The starting design was a 65-residue minibinder that laid a helix and the edge of a small β-sheet against its target, a HicB-like antitoxin domain-containing protein from Vibrio breoganii. All structures here were computed, and every effect on binding is a prediction drawn from them, not a measurement.

Target sequence: MNYLVGIQKSKFDNTYSARFPDLIDCKCEGITINETLVRARRYLNAHLNHLVSQGKAPPRKKPIQQHLLNNEYKNAFWVFVEIETTPILNKNVIESVSIPLEVVNTMDDHIDQNGRRVGRNEFIVDAIEQRLRETH

Starting binder sequence: SPLTPREVRIYRRAFEKFLRALREHGYEVEVLRMEDRYVDFTANGKLMRAWYDPESRVAIAQQIN

Folding the sequences together gives this model.
Amino acid sequence: MNYLVGIQKSKFDNTYSARFPDLIDCKCEGITINETLVRARRYLNAHLNHLVSQGKAPPRKKPIQQHLLNNEYKNAFWVFVEIETTPILNKNVIESVSIPLEVVNTMDDHIDQNGRRVGRNEFIVDAIEQRLRETH
Amino acid sequence: SPLTPREVRIYRRAFEKFLRALREHGYEVEVLRMEDRYVDFTANGKLMRAWYDPESRVAIAQQIN
């Protein structure tokens, strides 16, 4: 399932804001388009998982609202954010691995130096995904 | 500089994925031209351009009129 996100640059402070037109109160900010998209994907994933955990269906695009064409968003950058929305596709498994302590400490220091923007789990997943992209 | 053949394929797949997603969301999409680095199209009559962002690895679109 994918959701349309509109990204607008602030006139006042070179920041970007992302809003999902089909989702109430789902917005975030960043200092680059890429950072804003990373944050938007995280918020979307958390929001949908919360709804699903409450037994609610993920929101669908409303047929009569075509937000891309709304003048409010005329200067927006448009991106689709794809996410899995079924509970069985929460594909997190718990695995035990042995990691050298100095590697863990280096990771934690890096996380702290970046304002704890991500936790250990997300940091590790991002690193694995990056490595997998590099190997094709 | 010119894109490699691999980059052209990656960019084209991203453009096609974006256009397909628009159609699935109920937009009427007509492709006007597809170049190596961008695609020009209409979405319900509004002129749009999409390009590939290598950092984000997605197509990004904007109205261009």

The binder's fourth strand ran beside the target strand carrying F77, W78, V79 and F80. Binder A61 made a backbone hydrogen bond with W78, while V58, I60 and Q62 lay against F77 or V79. From the binder's first helix, F18, A21, L22 and H25 gathered around target F80, and K17 formed a salt bridge with target E82. On one flank, binder Y27 and K46 met target L68 and L69; on the other, binder E55 and S56 hydrogen-bonded to target N34. Each new design was built on the best so far, called the template, and compared with it. Edited positions always belong to the binder.

The first design was K46L/A61V. K46, in the third strand, had rested on target L69, and A61 had paired with the backbone of target W78. The variant was dropped, as it was predicted to bind far worse. No reliable bound arrangement emerged, so there were no new contacts to read. A branched valine may have crowded the place where the two strands met, although the edits were not tested separately.

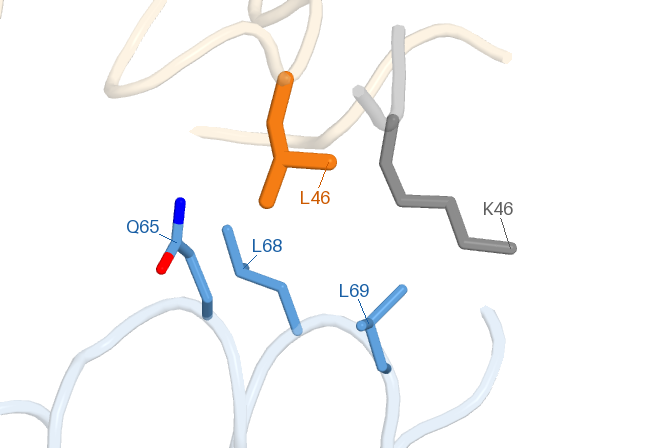
K46L beside target Q65, L68 and L69, with the old side chain in gray, the new one in orange and target residues in blue. Each close-up shows one of several predicted models, with close polar atoms joined by dashes; the text goes by what most predictions agree on, which may be fewer bonds.

Next came F18W/A59V. F18 had lain against target W78, V79 and F80, while A59, in the fourth strand, only grazed W78 and V79. The change was computed to be about neutral for binding. W18 kept W78 and F80 but lost V79, V59 remained marginal, and the hydrogen bonds to target N34 disappeared. Position 18 apparently accepted a larger ring without profiting from it. The template stayed as it was.

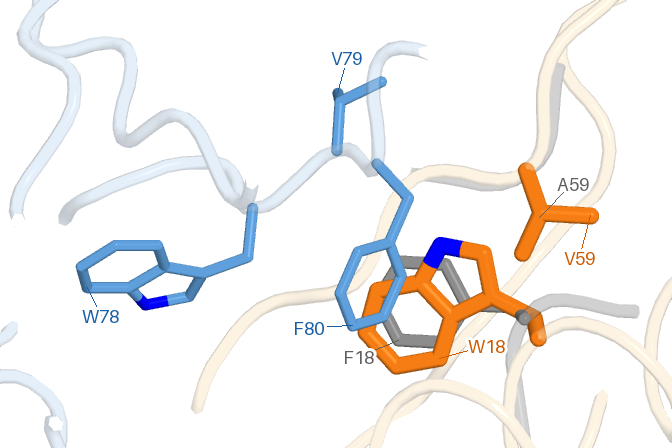
F18W and A59V with target W78, V79 and F80.

R6K/L22K altered the first helix, where R6 had no lasting contact with the target and L22 leaned on target F80. It yielded a binder predicted to grip far less firmly than the template. K22 still reached F80, but the binder shifted, pulling F18 off target W78 and V79 and K46 off target L69. Since R6K was a mild swap away from the interface, the likelier cause was a charge placed in the greasy cluster around F80.

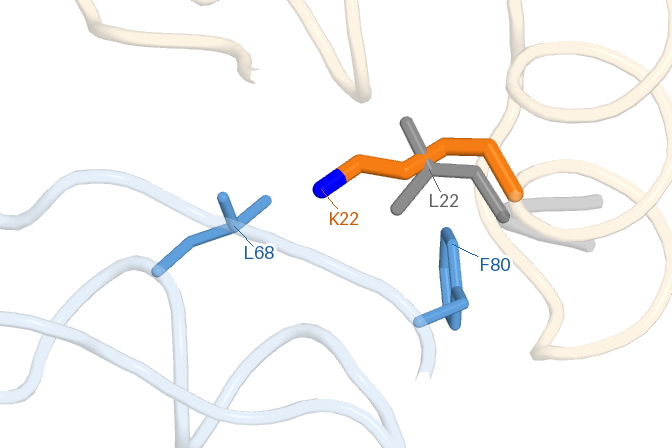
L22K with target L68 and F80.

N44R/K46L/M48F/I60T followed. Loop residue N44 had brushed target L69 and K46 had rested on it; M48, in the third strand, had skimmed target L68 and W78, and I60 had covered F77 and V79. In the model, this variant looked like a worse binder than the template. F48 gained a hold on L68, and T60 kept both neighbors, but binder W51 left F77 and F18 left V79. A smaller, polar threonine plausibly covered that hydrophobic strand less well. L46 still sat on L69, which pointed suspicion for the first design's result toward A61V.

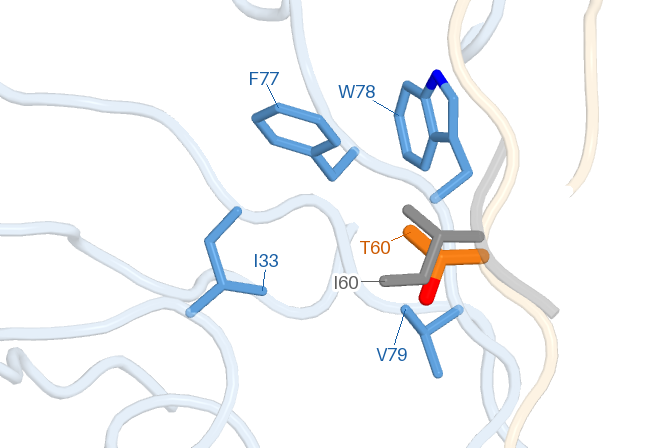
I60T with target I33, F77, W78 and V79.

In L22M/A43M/W51D/A61I, the outgoing residues were L22 on target F80, A43 at the fringe of L68, third-strand W51 on F77, and A61 at the strand pairing. The substitutions sharply reduced predicted affinity. The model could not place the binder with confidence. A β-branched residue at 61 had again accompanied the loss of a defined complex, though an aspartate facing the F77 ring could also have been responsible.

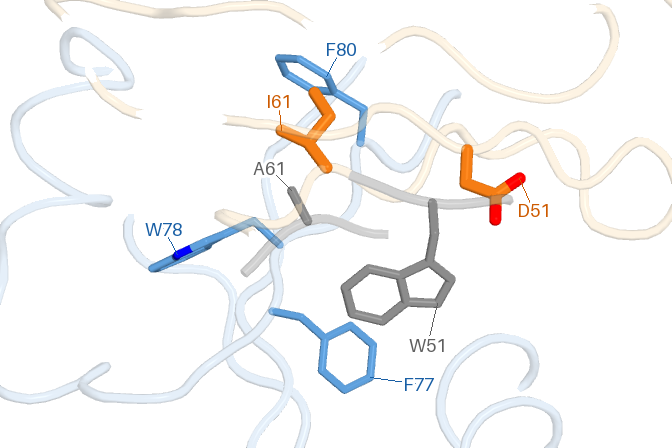
A61I and W51D with target F77, W78 and F80.

K46I was a single edit of the lysine lying on target L69. The variant was a keeper, predicted to bind better, and became the template. I46 touched both L68 and L69. These leucines form a hydrophobic patch on a target helix, and isoleucine probably suited it by offering compact nonpolar bulk without a charge. Its branched shape also favors a β-strand.

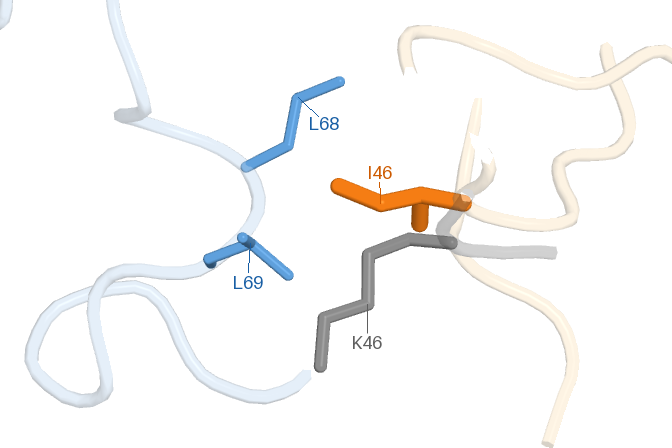
K46I with target L68 and L69.

H25E/Q63V came next. H25 had hydrogen-bonded to target N2 and lain against K61 and F80, while Q63, in the fourth strand, had scarcely reached L68. The change was predicted to help binding, and both edits were carried forward. E25 traded the histidine's contacts for a salt bridge with target K61, and V63 settled onto L68. Binder Y27 moved from L68 toward target P63, and I46 added target Q65. Either the charge pair or the extra cover on the leucine patch could explain the gain.

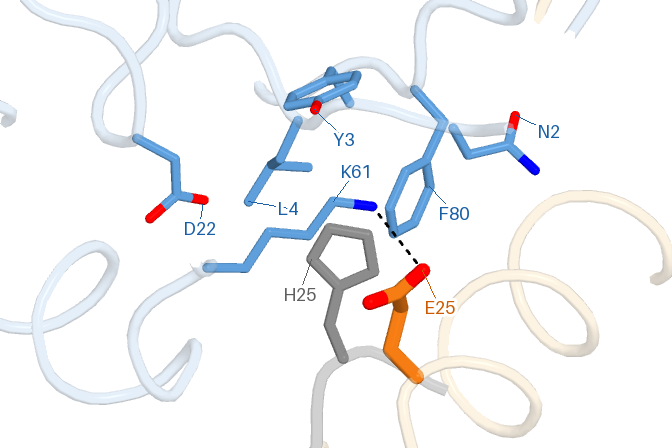
H25E with target N2, D22, K61 and F80.

K17L/S56Y/V58I/Q62F replaced four contacting residues. K17 had paired with target E82, S56 had touched N34, V58 had sat on V79, and Q62 had lain on F77 while hydrogen-bonding to the backbone of N75. The resulting binder was expected to grip far less firmly than the template. No trustworthy complex was obtained. Losing the salt bridge or forcing a tyrosine into the loop beside N34 might have mattered, but the cause could not be singled out.

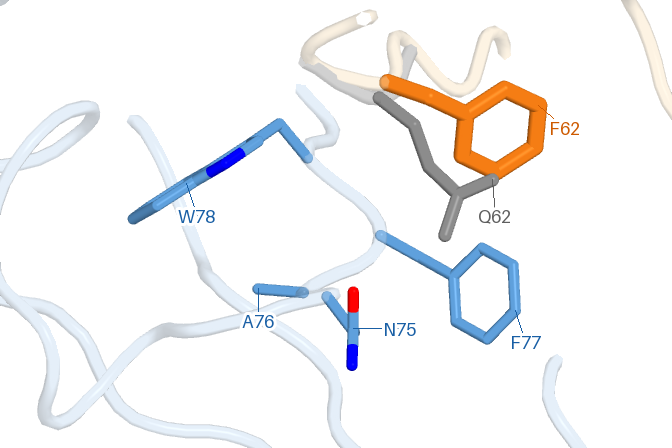
Q62F, laid onto the template's pose, with target N75, A76, F77 and W78.

L19A shortened a first-helix residue that had no regular contact with the target. The modeled variant looked like neither a better nor a worse binder, and the template was retained. A19 stayed out of the interface too. Elsewhere, binder E25 picked up target I64, and binder N44 lost a hydrogen bond to target Q65, with little apparent net effect.

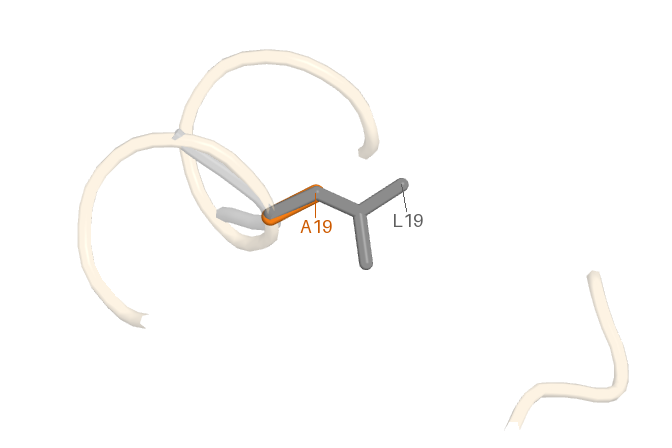
L19A, with no target residue near enough to be drawn.

K17N/L22S/N44K/I46A was then tried. K17 had bridged to target E82, L22 had met F80, N44 had hydrogen-bonded to Q65, and I46 had spanned Q65, L68 and L69. These substitutions lowered computed affinity. N17 no longer held the target, and A46 only grazed L68, although S22 and K44 still touched F80 and Q65, respectively. Giving up a salt bridge and most of the cover on the leucine patch seemed enough to account for the decline.

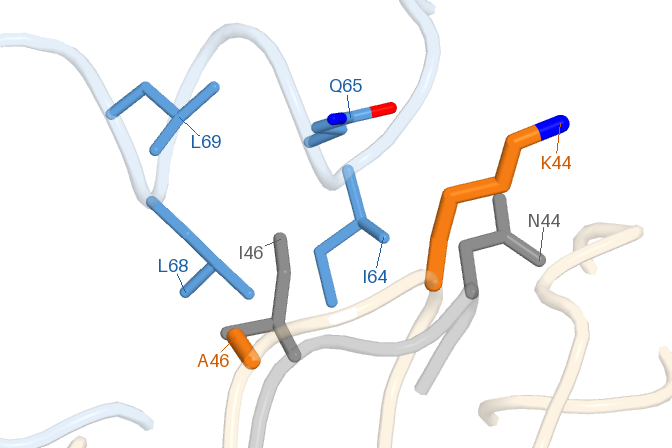
I46A and N44K with target I64, Q65, L68 and L69.

K17R/A21L/E55H/I60F enlarged side chains that had contacted target E82, F80, N34 and the F77–V79 pair, respectively. The variant was set aside, with binding predicted to be worse. R17 kept the salt bridge and added a hydrogen bond to target N2, which L21 also reached. F60 exchanged F77 for I33, while H55 and S56 largely let go of N34. Added bulk may have disturbed the fit on that flank, but with so many gains the contacts gave no clear explanation.

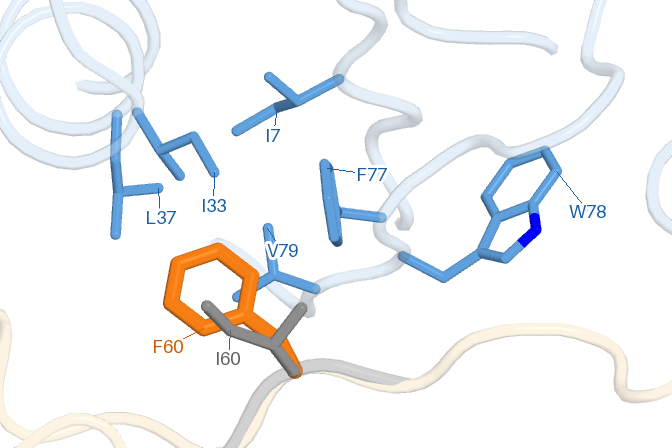
I60F with target I33, L37, F77 and V79.

D36P changed a loop residue that did not engage the target. It was predicted to be neutral for binding and was not adopted. P36 made no persistent contact either, and the loop evidently tolerated proline's restricted backbone.

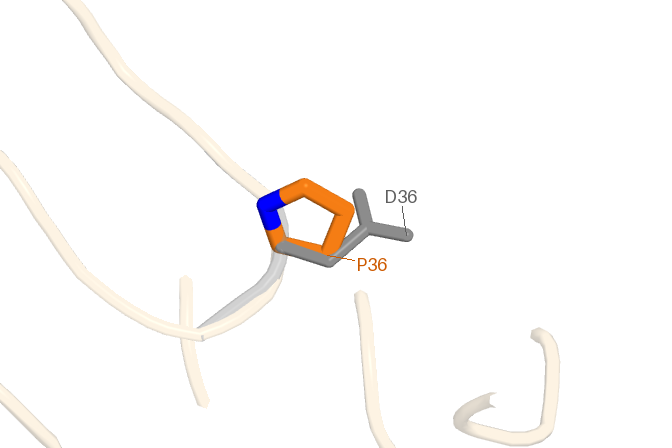
D36P, with the old binder laid onto the new pose and no target residue close enough to show.

In F18T/M48N/A61G/N65R, F18 had been against target V79 and F80, M48 against L68, and A61 paired with W78, while terminal N65 had been free of steady contacts. This gave a binder whose modeled grip was far weaker than the template's. T18 and N48 both turned to W78, G61 kept the backbone bond, and R65 hydrogen-bonded to the backbones of target L68 and K74. However, I46 also lost L68. The new polar bonds apparently could not repay the hydrophobic packing lost at F80 and L68, and glycine may have loosened the strand.

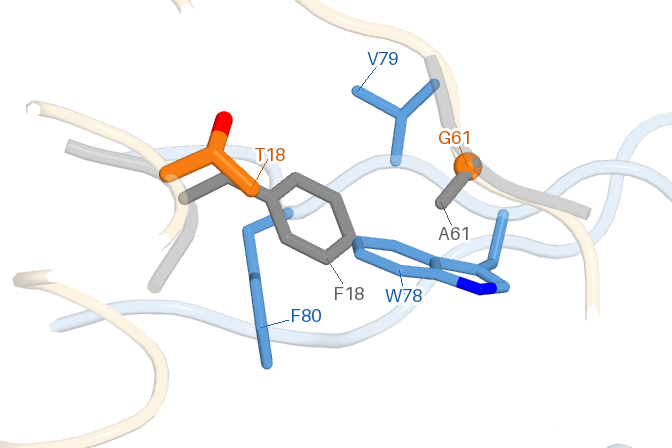
A61G and F18T with target W78, V79 and F80.

A43V/W51I/I60L/Q62F mainly reworked the surroundings of target F77, which W51, I60 and Q62 had all touched. I60 had also met V79, Q62 had bonded to the N75 backbone, and second-strand A43 had lacked a stable contact. The variant looked like a better binder in the prediction, and all four edits entered the template. L60 lay on target I33 and F77, and F62 on F77, while I51 withdrew from the interface and V43 just brushed I64. Leucine and phenylalanine may have enclosed F77 well enough to replace the tryptophan and the lost hydrogen bond, though no edit was isolated. Q62F had appeared in a much poorer design earlier, a reminder that a combination's result need not apply to each member.

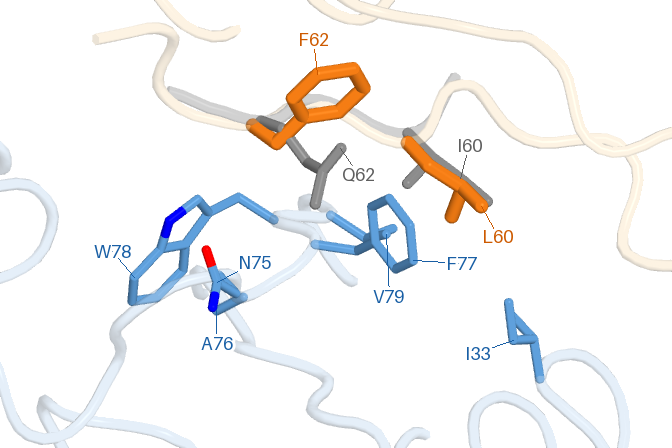
I60L and Q62F with target I33, N75, F77 and V79.

L22D/E25D/L60M/A61G followed. L22 and E25 had both touched target F80, with E25 also bridging to K61; L60 had covered I33 and F77, and A61 had paired with W78. The substitutions greatly reduced expected affinity. The binder docked differently, with G61 pairing to F80 instead of W78 and M60 moving to target L37 and V79. D25 kept the salt bridge, but D22 left F80 for N2. An aspartate in the hydrophobic cluster, together with a flexible glycine, probably let the strand slip out of register.

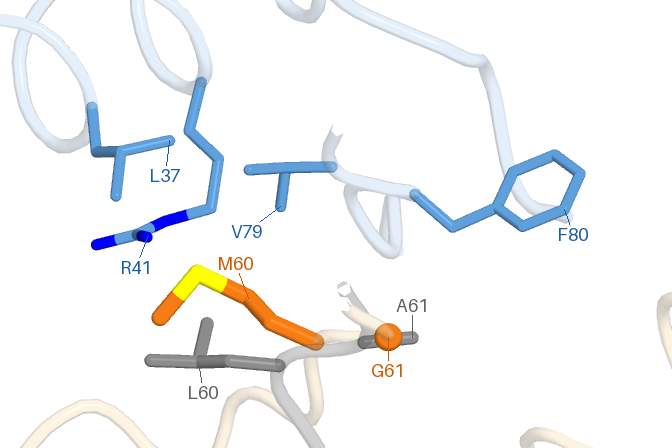
L60M and A61G, with the old binder laid onto the new pose, beside target L37, R41, V79 and F80.

E25R/S56D/L60K/F62M changed E25 at target K61 and F80, S56 at N34, L60 at I33 and F77, and F62 at F77. The variant was dropped, its predicted binding far worse. R25 found a salt bridge with target D22 and a bond to the N2 backbone, but sat close to the like charge of K61. D56 moved against I33, while K60 and M62 touched F77. Repulsion at K61 and charges laid on hydrophobic residues were both plausible costs.

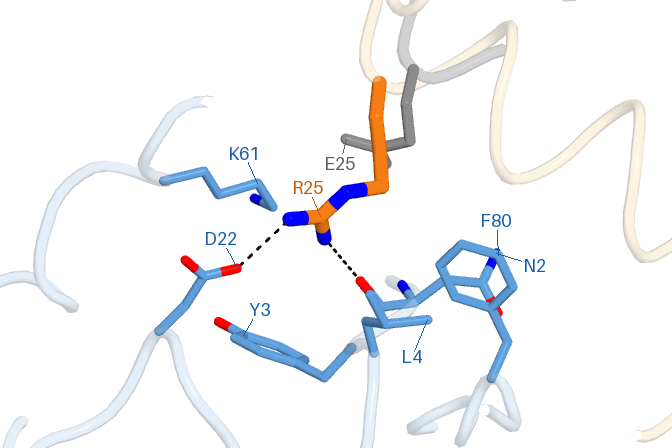
E25R with target N2, D22, K61 and F80.

F18P/L22R/E25M/I46Y replaced three helix residues around target F80, including the partner of K61, along with the isoleucine on Q65, L68 and L69. The change was computed to hurt binding badly. Y46 kept all three neighbors and R22 still reached F80, but P18 hardly met it, and M25 could only lie against K61 and F80 without a salt bridge. Proline, which lacks the backbone NH that a helix needs, probably distorted the helix as well as removing an aromatic contact.

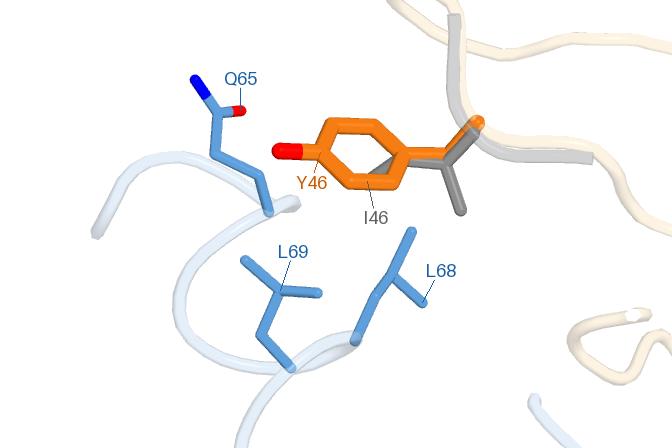
I46Y with target Q65, L68 and L69.

The best design overall was therefore H25E/A43V/K46I/W51I/I60L/Q62F/V63, where V63 came from the Q63V edit. It was predicted to bind far better than the start, with a confidently modeled interface.

Final binder sequence: SPLTPREVRIYRRAFEKFLRALREEGYEVEVLRMEDRYVDFTVNGILMRAIYDPESRVALAFVIN

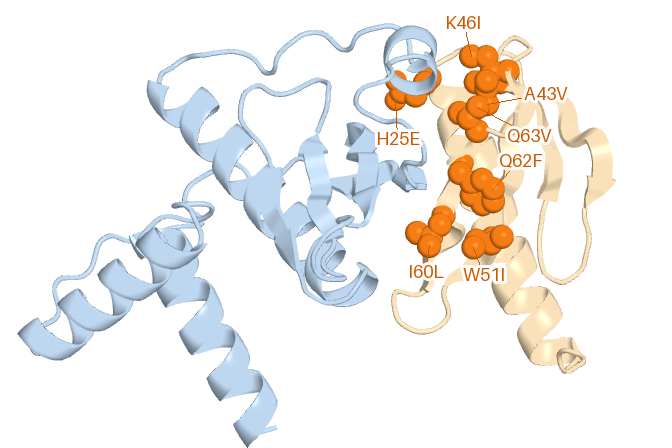
The final complex, with the target in pale blue, the binder in pale orange and side chains that differ from the start as orange spheres.

Taken together, the predictions favored a binder strand paired with target W78, with alanine at 61 and hydrophobic side chains around it: V58 on target V79, L60 on I33 and F77, and F62 on F77. They favored an aromatic residue at 18, alongside A21 and L22, to cover target F80, and branched nonpolar residues at 46 and 63, alongside M48, for the L68–L69 patch. At the rim, the preferred designs paired K17 with target E82 and E25 with target K61. Binder positions 19 and 36 mattered little in the edits tried.

The predictions went against designs with branched residues or glycine at 61, charged or small polar residues at 22 and 60, threonine or proline at 18, or a positive charge at 25. Those warnings all came from combined edits and are less certain than the benefit of isoleucine at 46, which was modeled alone. In general, extra hydrogen bonds did not appear to make up for lost hydrophobic cover.